The target was the delta subunit of a bacterial 2-oxoglutarate/2-oxoacid ferredoxin oxidoreductase, a ferredoxin-like 4Fe-4S binding protein.

Target sequence: MGKPKLKQHHINRDWCKGCGICVEFCPKNVLELDSRDKVTAVRPQDCICCKLCELRCPDLAIEIEIEE

Starting nanobody (VHH) binder, numbered sequentially along the chain: EVKLVESGGGLVQPGGSLRLSCAASGRNIYIYVMGWYRQTPGKQRDLVAGIDISGITEYGDSVKGRFTISRDNTKNTVYLQMNSLKPEDTAVYYCQALALDYDTFDWSPYWGQGTQVTVSS

Folding the sequences together gives this model.
């Protein structure tokens, strides 16, 4: 049983209101807001799959898919 | 820091059963994997069973079908039900948790002190 490996972020841009909470709490600086104030994964290779972004998003706009 | 407290080990006859428990405690605990390893003198520590936060399990080949791991995320506790015990299951059983280390921002392993399981007639 090893460390989790990211498959992808699932981002619902329609739901994202651009609050930036997930950006502020990402410990590996994987996420940024784009020019439309929507969250995007800019360094997905650095993600540790902690799910803090998923747990803290008030809009339910971001979710982590982890490889088996 | 994460502290692991193990219980449930002991002496049992072949064919018997034991249930191990391991509770994790600490401030701001976030644990991805909990599991059990076992070690006999002079040998490496072997995986017995593991369970991740989503409930996905993994078992060592020698225990499949006899041992069952389960997890209570609200209590940060993992259980190992050991049935149909054999003398070769005799070992020290160590609880492991893979938990978020807030100093390194990565997953770090934490280990319990071990609990002895002895299967003999």
């Amino acid at each position: 049983m090893g460390k989790p490996k990211l498959k992808q972020h699932h981002i619902n841009r329609d739901w994202c209101k651009g609050c930036g909470i997930c950006v502020e709490f990402c410990p590996k600086n994987v996420l940024e807001l784009d020019s439309r104030d929507k969250v995007t994964a800019v360094r997905p290779q650095d993600c540790i799959c902690c799910k803090l972004c998923e747990l803290r998003c008030p809009d339910l706009a971001i979710e982590i898919e982890i490889e088996e | 820091e994460v502290k692991l407290v193990e219980s449930g080990g002991g002496l049992v006859q072949p064919g018997g059963s034991l249930r191990l428990s391991c509770a994790a405690s600490g401030r701001n605990i976030y644990i991805y994997v909990m599991g059990w390893y076992r070690q006999t003198p002079g040998k490496q520590r072997d995986l017995v069973a593991g369970i991740d936060i989503s409930g996905i399990t993994e078992y060592g080949d020698s225990v499949k079908g006899r041992f069952t791991i389960s997890r209570d995320n609200t209590k940060n506790t993992v259980y190992l039900q050991m049935n149909s015990l054999k003398p070769e299951d005799t070992a020290v059983y160590y609880c492991q948790a893979l938990a978020l280390d807030y100093d390194t921002f990565d997953w770090s392993p934490y280990w319990g002190q071990g609990t002895q399981v002895t299967v003999s007639s």

All structures and outcomes were computed rather than measured, with each effect judged by comparing predicted interfaces.

Trial 1 made p.Ser54Gly in the binder's CDR2, where the serine only grazed target Lys51. With this mutation, the binder was predicted to bind about as strongly as the starting design, which remained the parent sequence. Gly54 had no stable target contact, and the serine had probably contributed little.

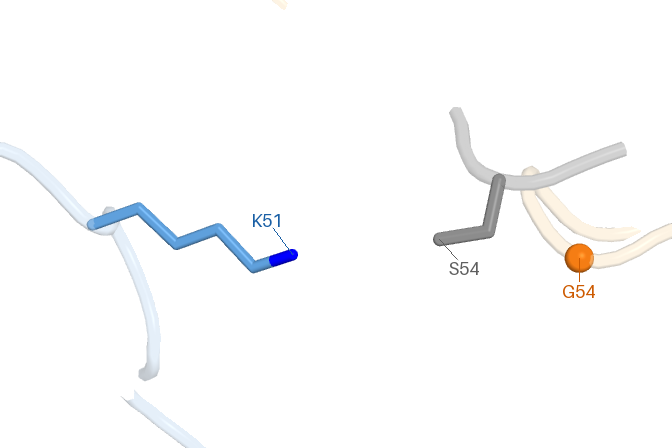
p.Ser54Gly near target Lys51, with the old side chain gray, the new one orange and target residues blue. The close-ups each come from a single predicted structure, whose polar contacts are dashed; the description keeps to bonds found in a majority of the models.

Trial 2 made p.Phe105Trp in CDR3, where the phenylalanine rested against target Pro27. The mutation left the predicted hold on the target tighter, and the variant became the parent sequence. Trp105 kept the Pro27 contact, reached target Leu52 and formed a backbone hydrogen bond to target Lys28. These additions may have explained the gain in this particular background.

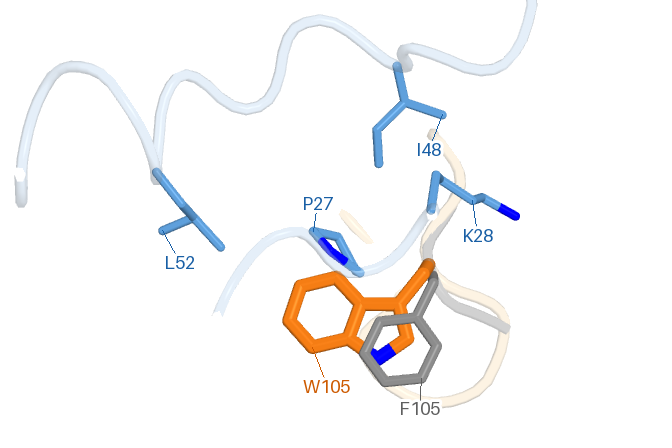
p.Phe105Trp with target Pro27, Lys28, Ile48 and Leu52.

Trial 3 made p.Tyr32Trp in CDR1, where the tyrosine lay against target Pro4. Relative to the parent sequence, predicted complex formation seemed about unchanged, and the mutation was not kept. Trp32 touched target Ile66 as well as Pro4, but either aromatic ring apparently covered this nonpolar patch adequately.

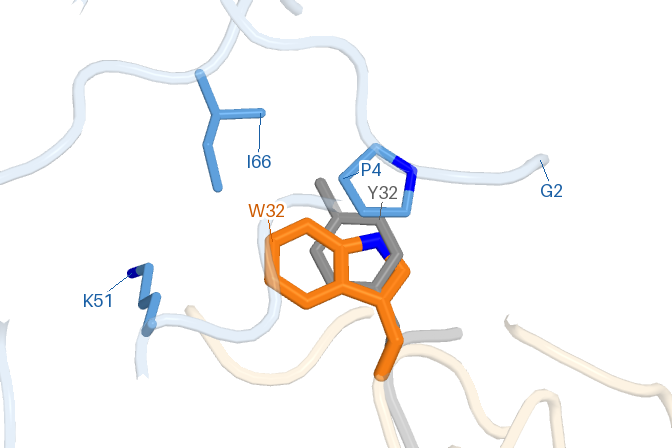
p.Tyr32Trp with target Gly2, Pro4, Lys51 and Ile66.

Trial 4 made p.Asp106Gln in CDR3, where the aspartate formed a salt bridge with target Lys3. For this binder, the mutation helped predicted binding and was carried forward alongside Trp105. Gln106 itself had no lasting target contact. Elsewhere, binder Leu98 gained contact with target Gly2, and binder Leu100 with target Ile48. Binder Tyr30 shifted to target Lys51, giving up its packing and hydrogen bond with target Cys50. Removing the charge pair may have let the loops settle more favorably.

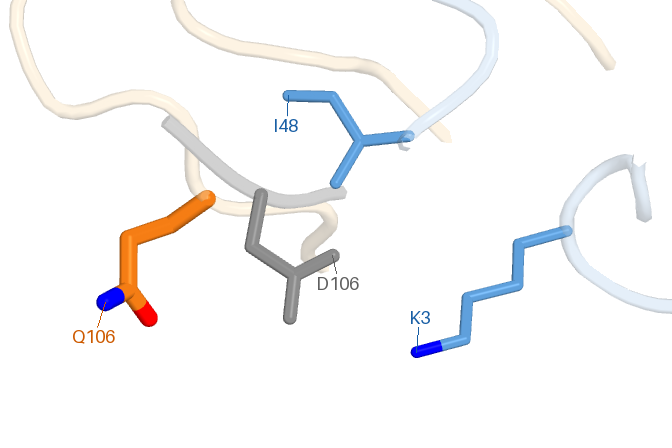
p.Asp106Gln with target Lys3 and Ile48.

Trial 5 repeated p.Tyr32Trp on the new parent sequence, in which the tyrosine still touched target Pro4. The modeled complex suggested no appreciable change in binding, so Tyr32 stayed. Trp32 hydrogen-bonded to the backbone of target Gly2 and lay against target Lys3, Pro4 and Ile66. The contacts did not explain why this broader footprint brought no gain.

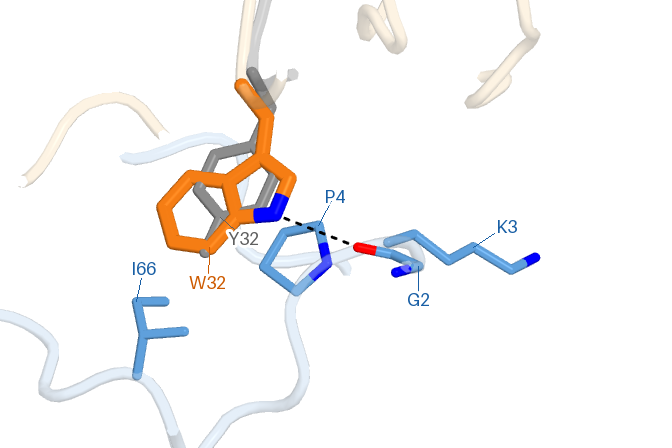
p.Tyr32Trp with target Gly2, Lys3, Pro4 and Ile66.

Trial 6 made p.Glu58Asp in CDR2, where the glutamate touched target Met1 and hydrogen-bonded to its backbone. The variant was expected to bind about as strongly as the parent sequence and was not adopted. The shorter Asp58 still reached Met1 but lacked the hydrogen bond, which suggested that this bond was dispensable.

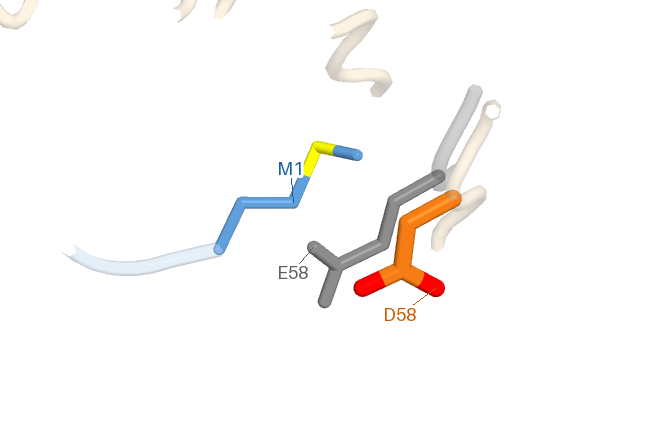
p.Glu58Asp with target Met1.

Trial 7 made p.Tyr30Asp in CDR1, where the tyrosine leaned on target Lys51. The mutation left the predicted hold far looser than that of the parent sequence and was dropped. Asp30 found no stable partner, despite carrying a charge opposite to the lysine's. Binder Tyr102 also lost its hydrogen bond to target Cys50 and its packing against Cys50 and target Leu52. The ring at position 30 probably supplied a broad packing surface and helped steady that part of the interface.

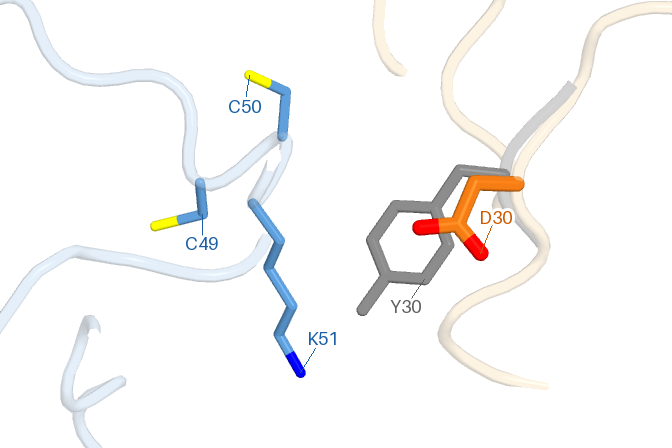
p.Tyr30Asp with target Cys49, Cys50 and Lys51.

Trial 8 made p.Trp105Asp in CDR3, where the tryptophan by then covered target Pro27, Ile48 and Leu52. Relative to the parent sequence, the mutation seemed to strongly disfavor complex formation in the prediction, and it was discarded. The variant could not be placed reliably on the target. A short, charged side chain was likely a poor match for this hydrophobic patch, since burying a carboxylate strips away its water.

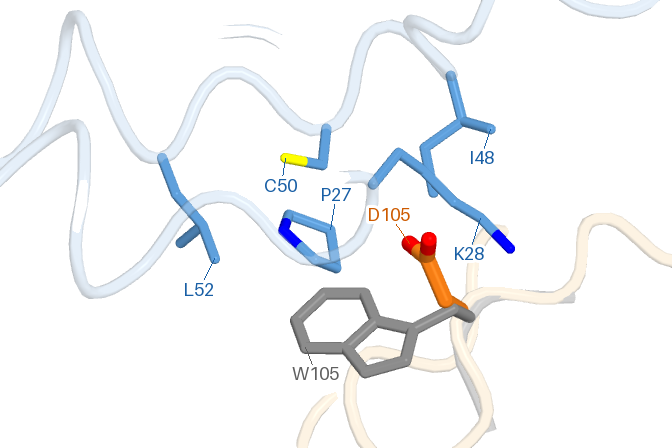
p.Trp105Asp overlaid on the parent's pose, with target Pro27, Lys28, Ile48, Cys50 and Leu52.

Trial 9 made p.Tyr102Trp in CDR3, where the tyrosine touched target Cys50 and Leu52 and hydrogen-bonded to the Cys50 backbone. For this binder, the mutation hindered predicted binding, and the parent sequence stood. Trp102 kept the hydrogen bond and the Leu52 contact but packed against target Leu55 in place of Cys50, which binder Trp105 now touched. The larger ring may have fitted less snugly beside the cysteine.

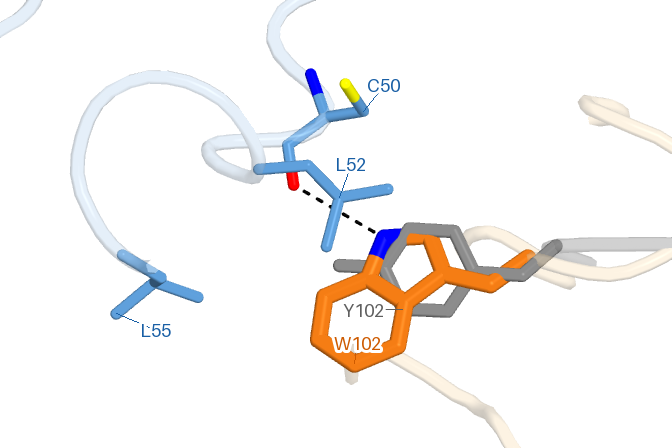
p.Tyr102Trp with target Cys50, Leu52 and Leu55.

Trial 10 made p.Gly50Val in the binder's CDR2, where the glycine just brushed target Met1. The modeled complex suggested much looser binding than for the parent sequence, and the mutation was not kept. No dependable binding arrangement emerged, so new contacts could not be assigned. The branched valine may have intruded on space used by the target's N-terminus.

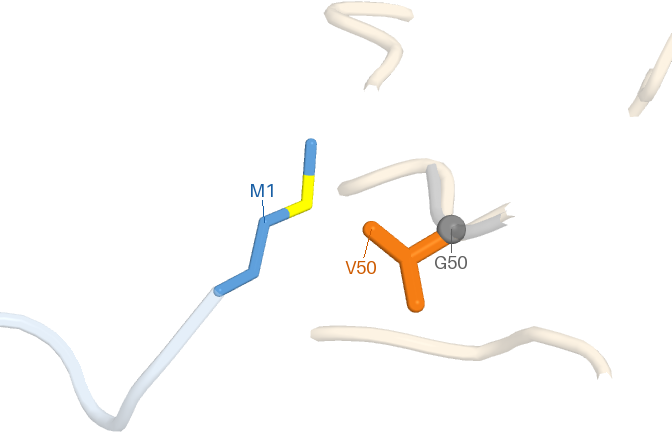
p.Gly50Val overlaid on the parent's pose, with target Met1.

Trial 11 made p.Leu98Tyr in CDR3, where the leucine sat against target Gly2 and Lys3. So mutated, the binder was predicted to bind less strongly than the parent sequence, and Leu98 stayed. Tyr98 touched the same residues, so the contacts did not account for the loss. A rigid, bulkier ring may have suited the space less well.

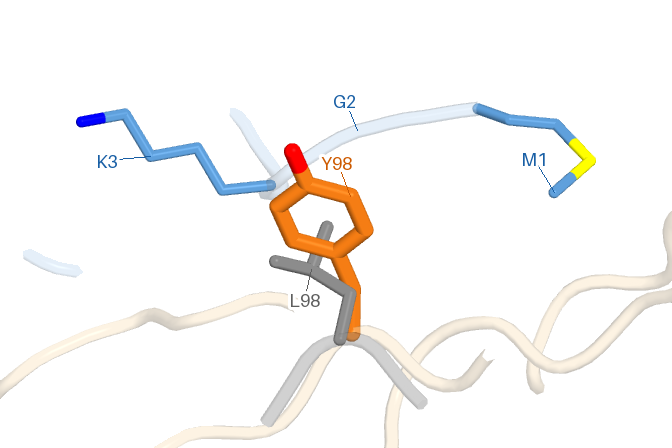
p.Leu98Tyr with target Met1, Gly2 and Lys3.

Trial 12 made p.Tyr102Leu, replacing the CDR3 side chain that lay against target Cys50 and Leu52 and hydrogen-bonded to the Cys50 backbone. This left the computed hold far looser than in the parent sequence, which was retained. Leu102 made no persistent target contact, and packing was also lost between binder Tyr30 and target Lys51 and between binder Glu58 and target Met1. Unlike tyrosine and tryptophan, leucine offered neither a ring nor a side-chain hydrogen-bond donor, which probably explained the size of the loss.

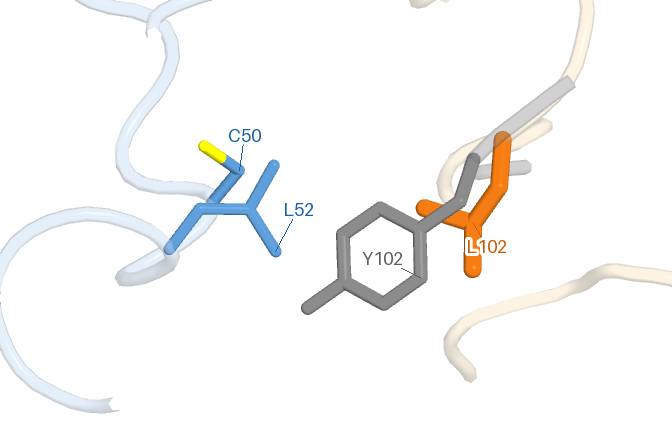
p.Tyr102Leu with target Cys50 and Leu52.

Trial 13 made p.Gly50Leu at the CDR2 glycine that lightly touched target Met1. Relative to the parent sequence, predicted complex formation seemed heavily disfavored, and the mutation was set aside. The binder's position on the target was too uncertain for contacts to be read. As with valine, crowding of Met1 was a plausible cause.

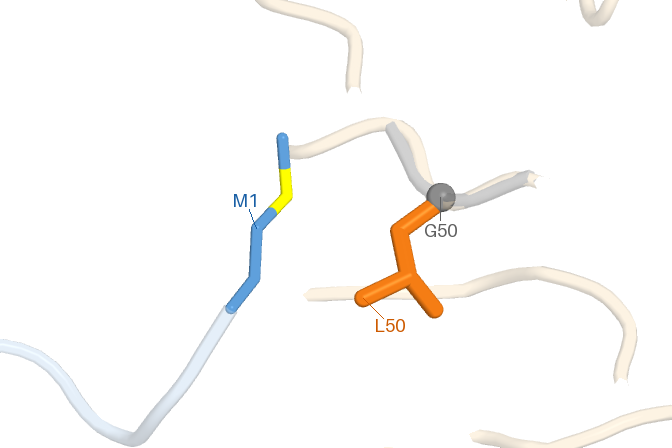
p.Gly50Leu overlaid on the parent's pose, with target Met1.

Trial 14 made p.Trp105Phe, restoring the original CDR3 residue where the tryptophan touched target Pro27, Ile48 and Leu52. For this binder, the reversion helped predicted binding, and the variant became the parent sequence. Phe105 covered the same residues, while binder Tyr32 gained contact with target Lys3. The preference was opposite to that in trial 2, and the backgrounds differed only by p.Asp106Gln. With Gln106 beside it, the smaller ring could apparently reach the whole patch, perhaps making the extra bulk of tryptophan a burden.

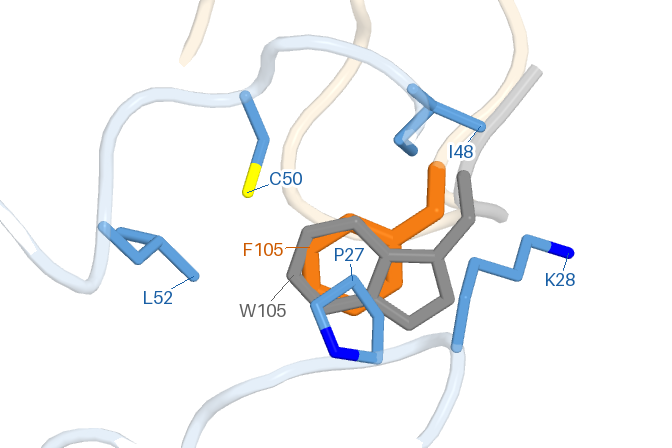
p.Trp105Phe with target Pro27, Lys28, Ile48, Cys50 and Leu52.

Trial 15 made p.Val33Lys in CDR1, where the valine rested against target Met1. Modeling suggested that the mutation greatly loosened binding compared with the parent sequence, so it was dropped. The variant had no well-defined placement on the target. A long, charged lysine probably disrupted the compact nonpolar surface that received the methionine.

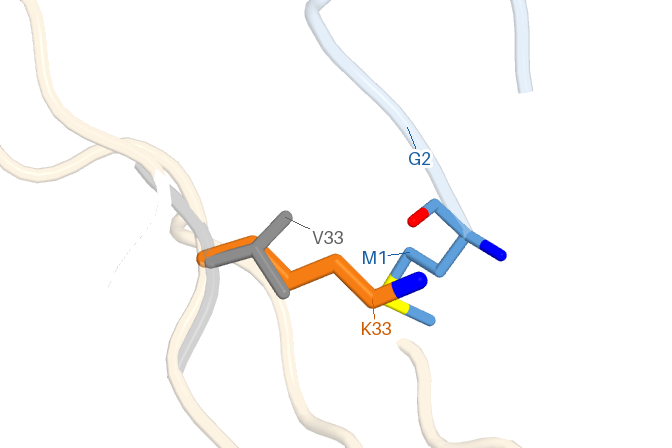
p.Val33Lys overlaid on the parent's pose, with target Met1 and Gly2.

Trial 16 repeated p.Leu98Tyr, now with Phe105 in CDR3 and the leucine still touching target Gly2 and Lys3. The variant was expected to bind less strongly than the parent sequence and was not adopted. Tyr98 touched only Gly2, and binder Glu58 lost its hydrogen bond to the backbone of target Met1. In both backgrounds, leucine appeared to fit the target's N-terminal segment better.

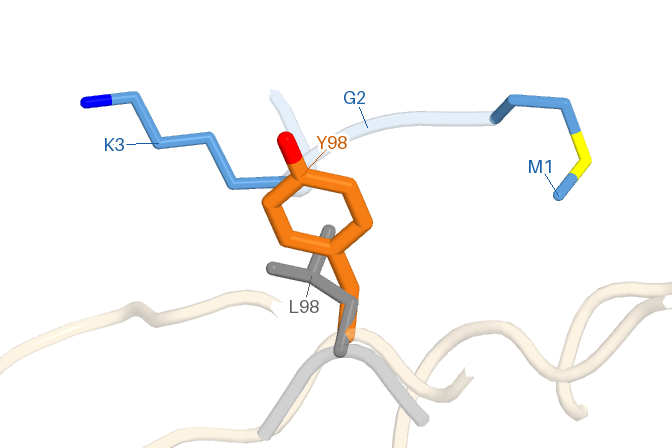
p.Leu98Tyr with target Met1, Gly2 and Lys3.

Trial 17 made p.Ser54Asn in CDR2, where the serine had no consistent target contact. The mutation left the predicted hold about as it was, and the parent sequence stood. Asn54 did not engage the target either, and binder Ile56 lost its contact with target Glu68. This edge of the interface probably mattered little.

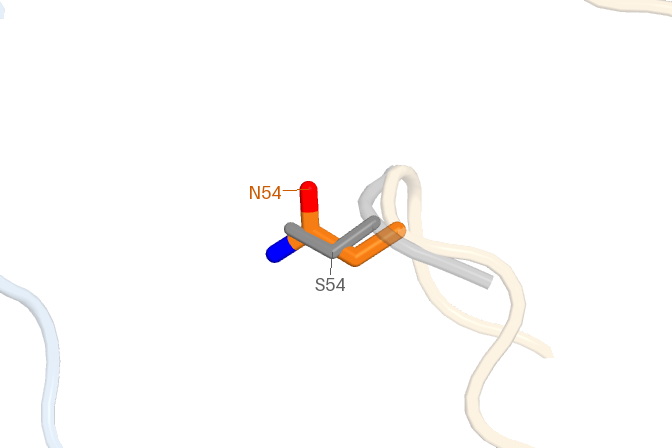
p.Ser54Asn, with no target residue near enough to be drawn.

Trial 18 made p.Tyr32Thr in CDR1, where the tyrosine now spanned target Lys3, Pro4 and Ile66. Relative to the parent sequence, the mutation seemed to sharply disfavor the modeled complex, and it was discarded. Thr32 maintained none of those contacts. Since tryptophan had been tolerated, the position likely needed the reach of a large ring more than a hydroxyl group.

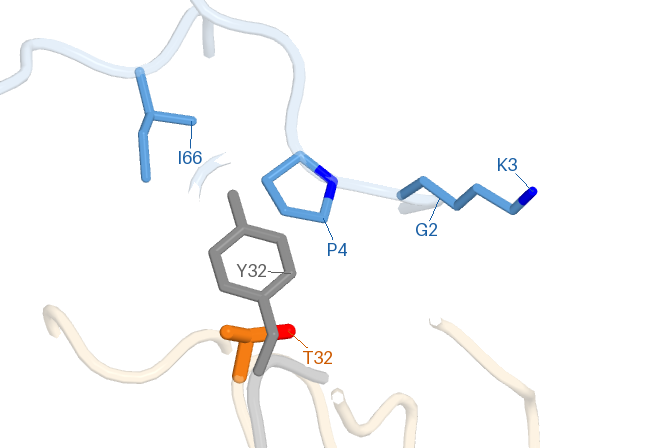
p.Tyr32Thr with target Gly2, Lys3, Pro4 and Ile66.

Trial 19 made p.Gly50His at the CDR2 glycine in marginal contact with target Met1. For this binder, the mutation hindered predicted binding, and the parent sequence was kept. His50 did pack against Met1, but binder Glu58 lost its hydrogen bond to that residue. Binder Tyr32 also parted from target Lys3, and binder Ile56 from target Glu68. The added side chain may have displaced the target's N-terminus, although size alone did not explain why the penalty was milder than with valine or leucine, both tested in the Trp105 background.

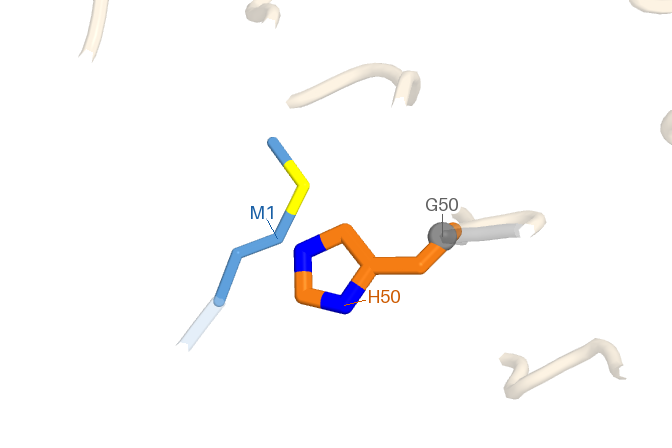
p.Gly50His with target Met1.

The best design overall was the one from trial 14. With position 105 back at phenylalanine, it differed from the start only by p.Asp106Gln, yet its predicted binding was far better and its interface was modeled with confidence.

Final sequence: EVKLVESGGGLVQPGGSLRLSCAASGRNIYIYVMGWYRQTPGKQRDLVAGIDISGITEYGDSVKGRFTISRDNTKNTVYLQMNSLKPEDTAVYYCQALALDYDTFQWSPYWGQGTQVTVSS

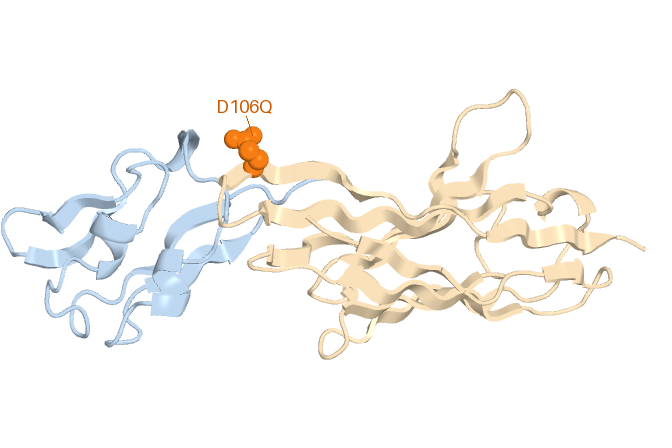
The whole final complex, with the target pale blue, the binder pale orange and the side chain changed by p.Asp106Gln as orange spheres.

Taken together, the predictions favored a binder that cradled the target's N-terminus while covering the largely nonpolar surface around target Pro27, Ile48, Cys50 and Leu52. Target Met1 was met by binder Val33, Asp52 and Glu58, with binder Gly50 apparently leaving it room. Binder Leu98 lay along target Gly2 and Lys3, and a large aromatic residue at binder position 32 covered target Pro4. Binder Trp107, which was never varied, linked the two regions by touching target Lys3 and Pro4 and hydrogen-bonding to the backbone of target Ile48.

Around target Cys50, which binder Leu100 also touched, the predictions favored tyrosine at binder position 102 for both packing and a hydrogen bond, and tyrosine at position 30 against target Lys51. They favored neutral glutamine over a salt-bridging aspartate at binder position 106, and an aromatic ring at 105, preferably phenylalanine once Gln106 was present. The changes tried at binder positions 54 and 58 made little difference. The predictions argued against aspartate at binder position 30 or 105, lysine at 33, smaller nonaromatic residues at 32 or 102, and added bulk at 50, 98 or 102.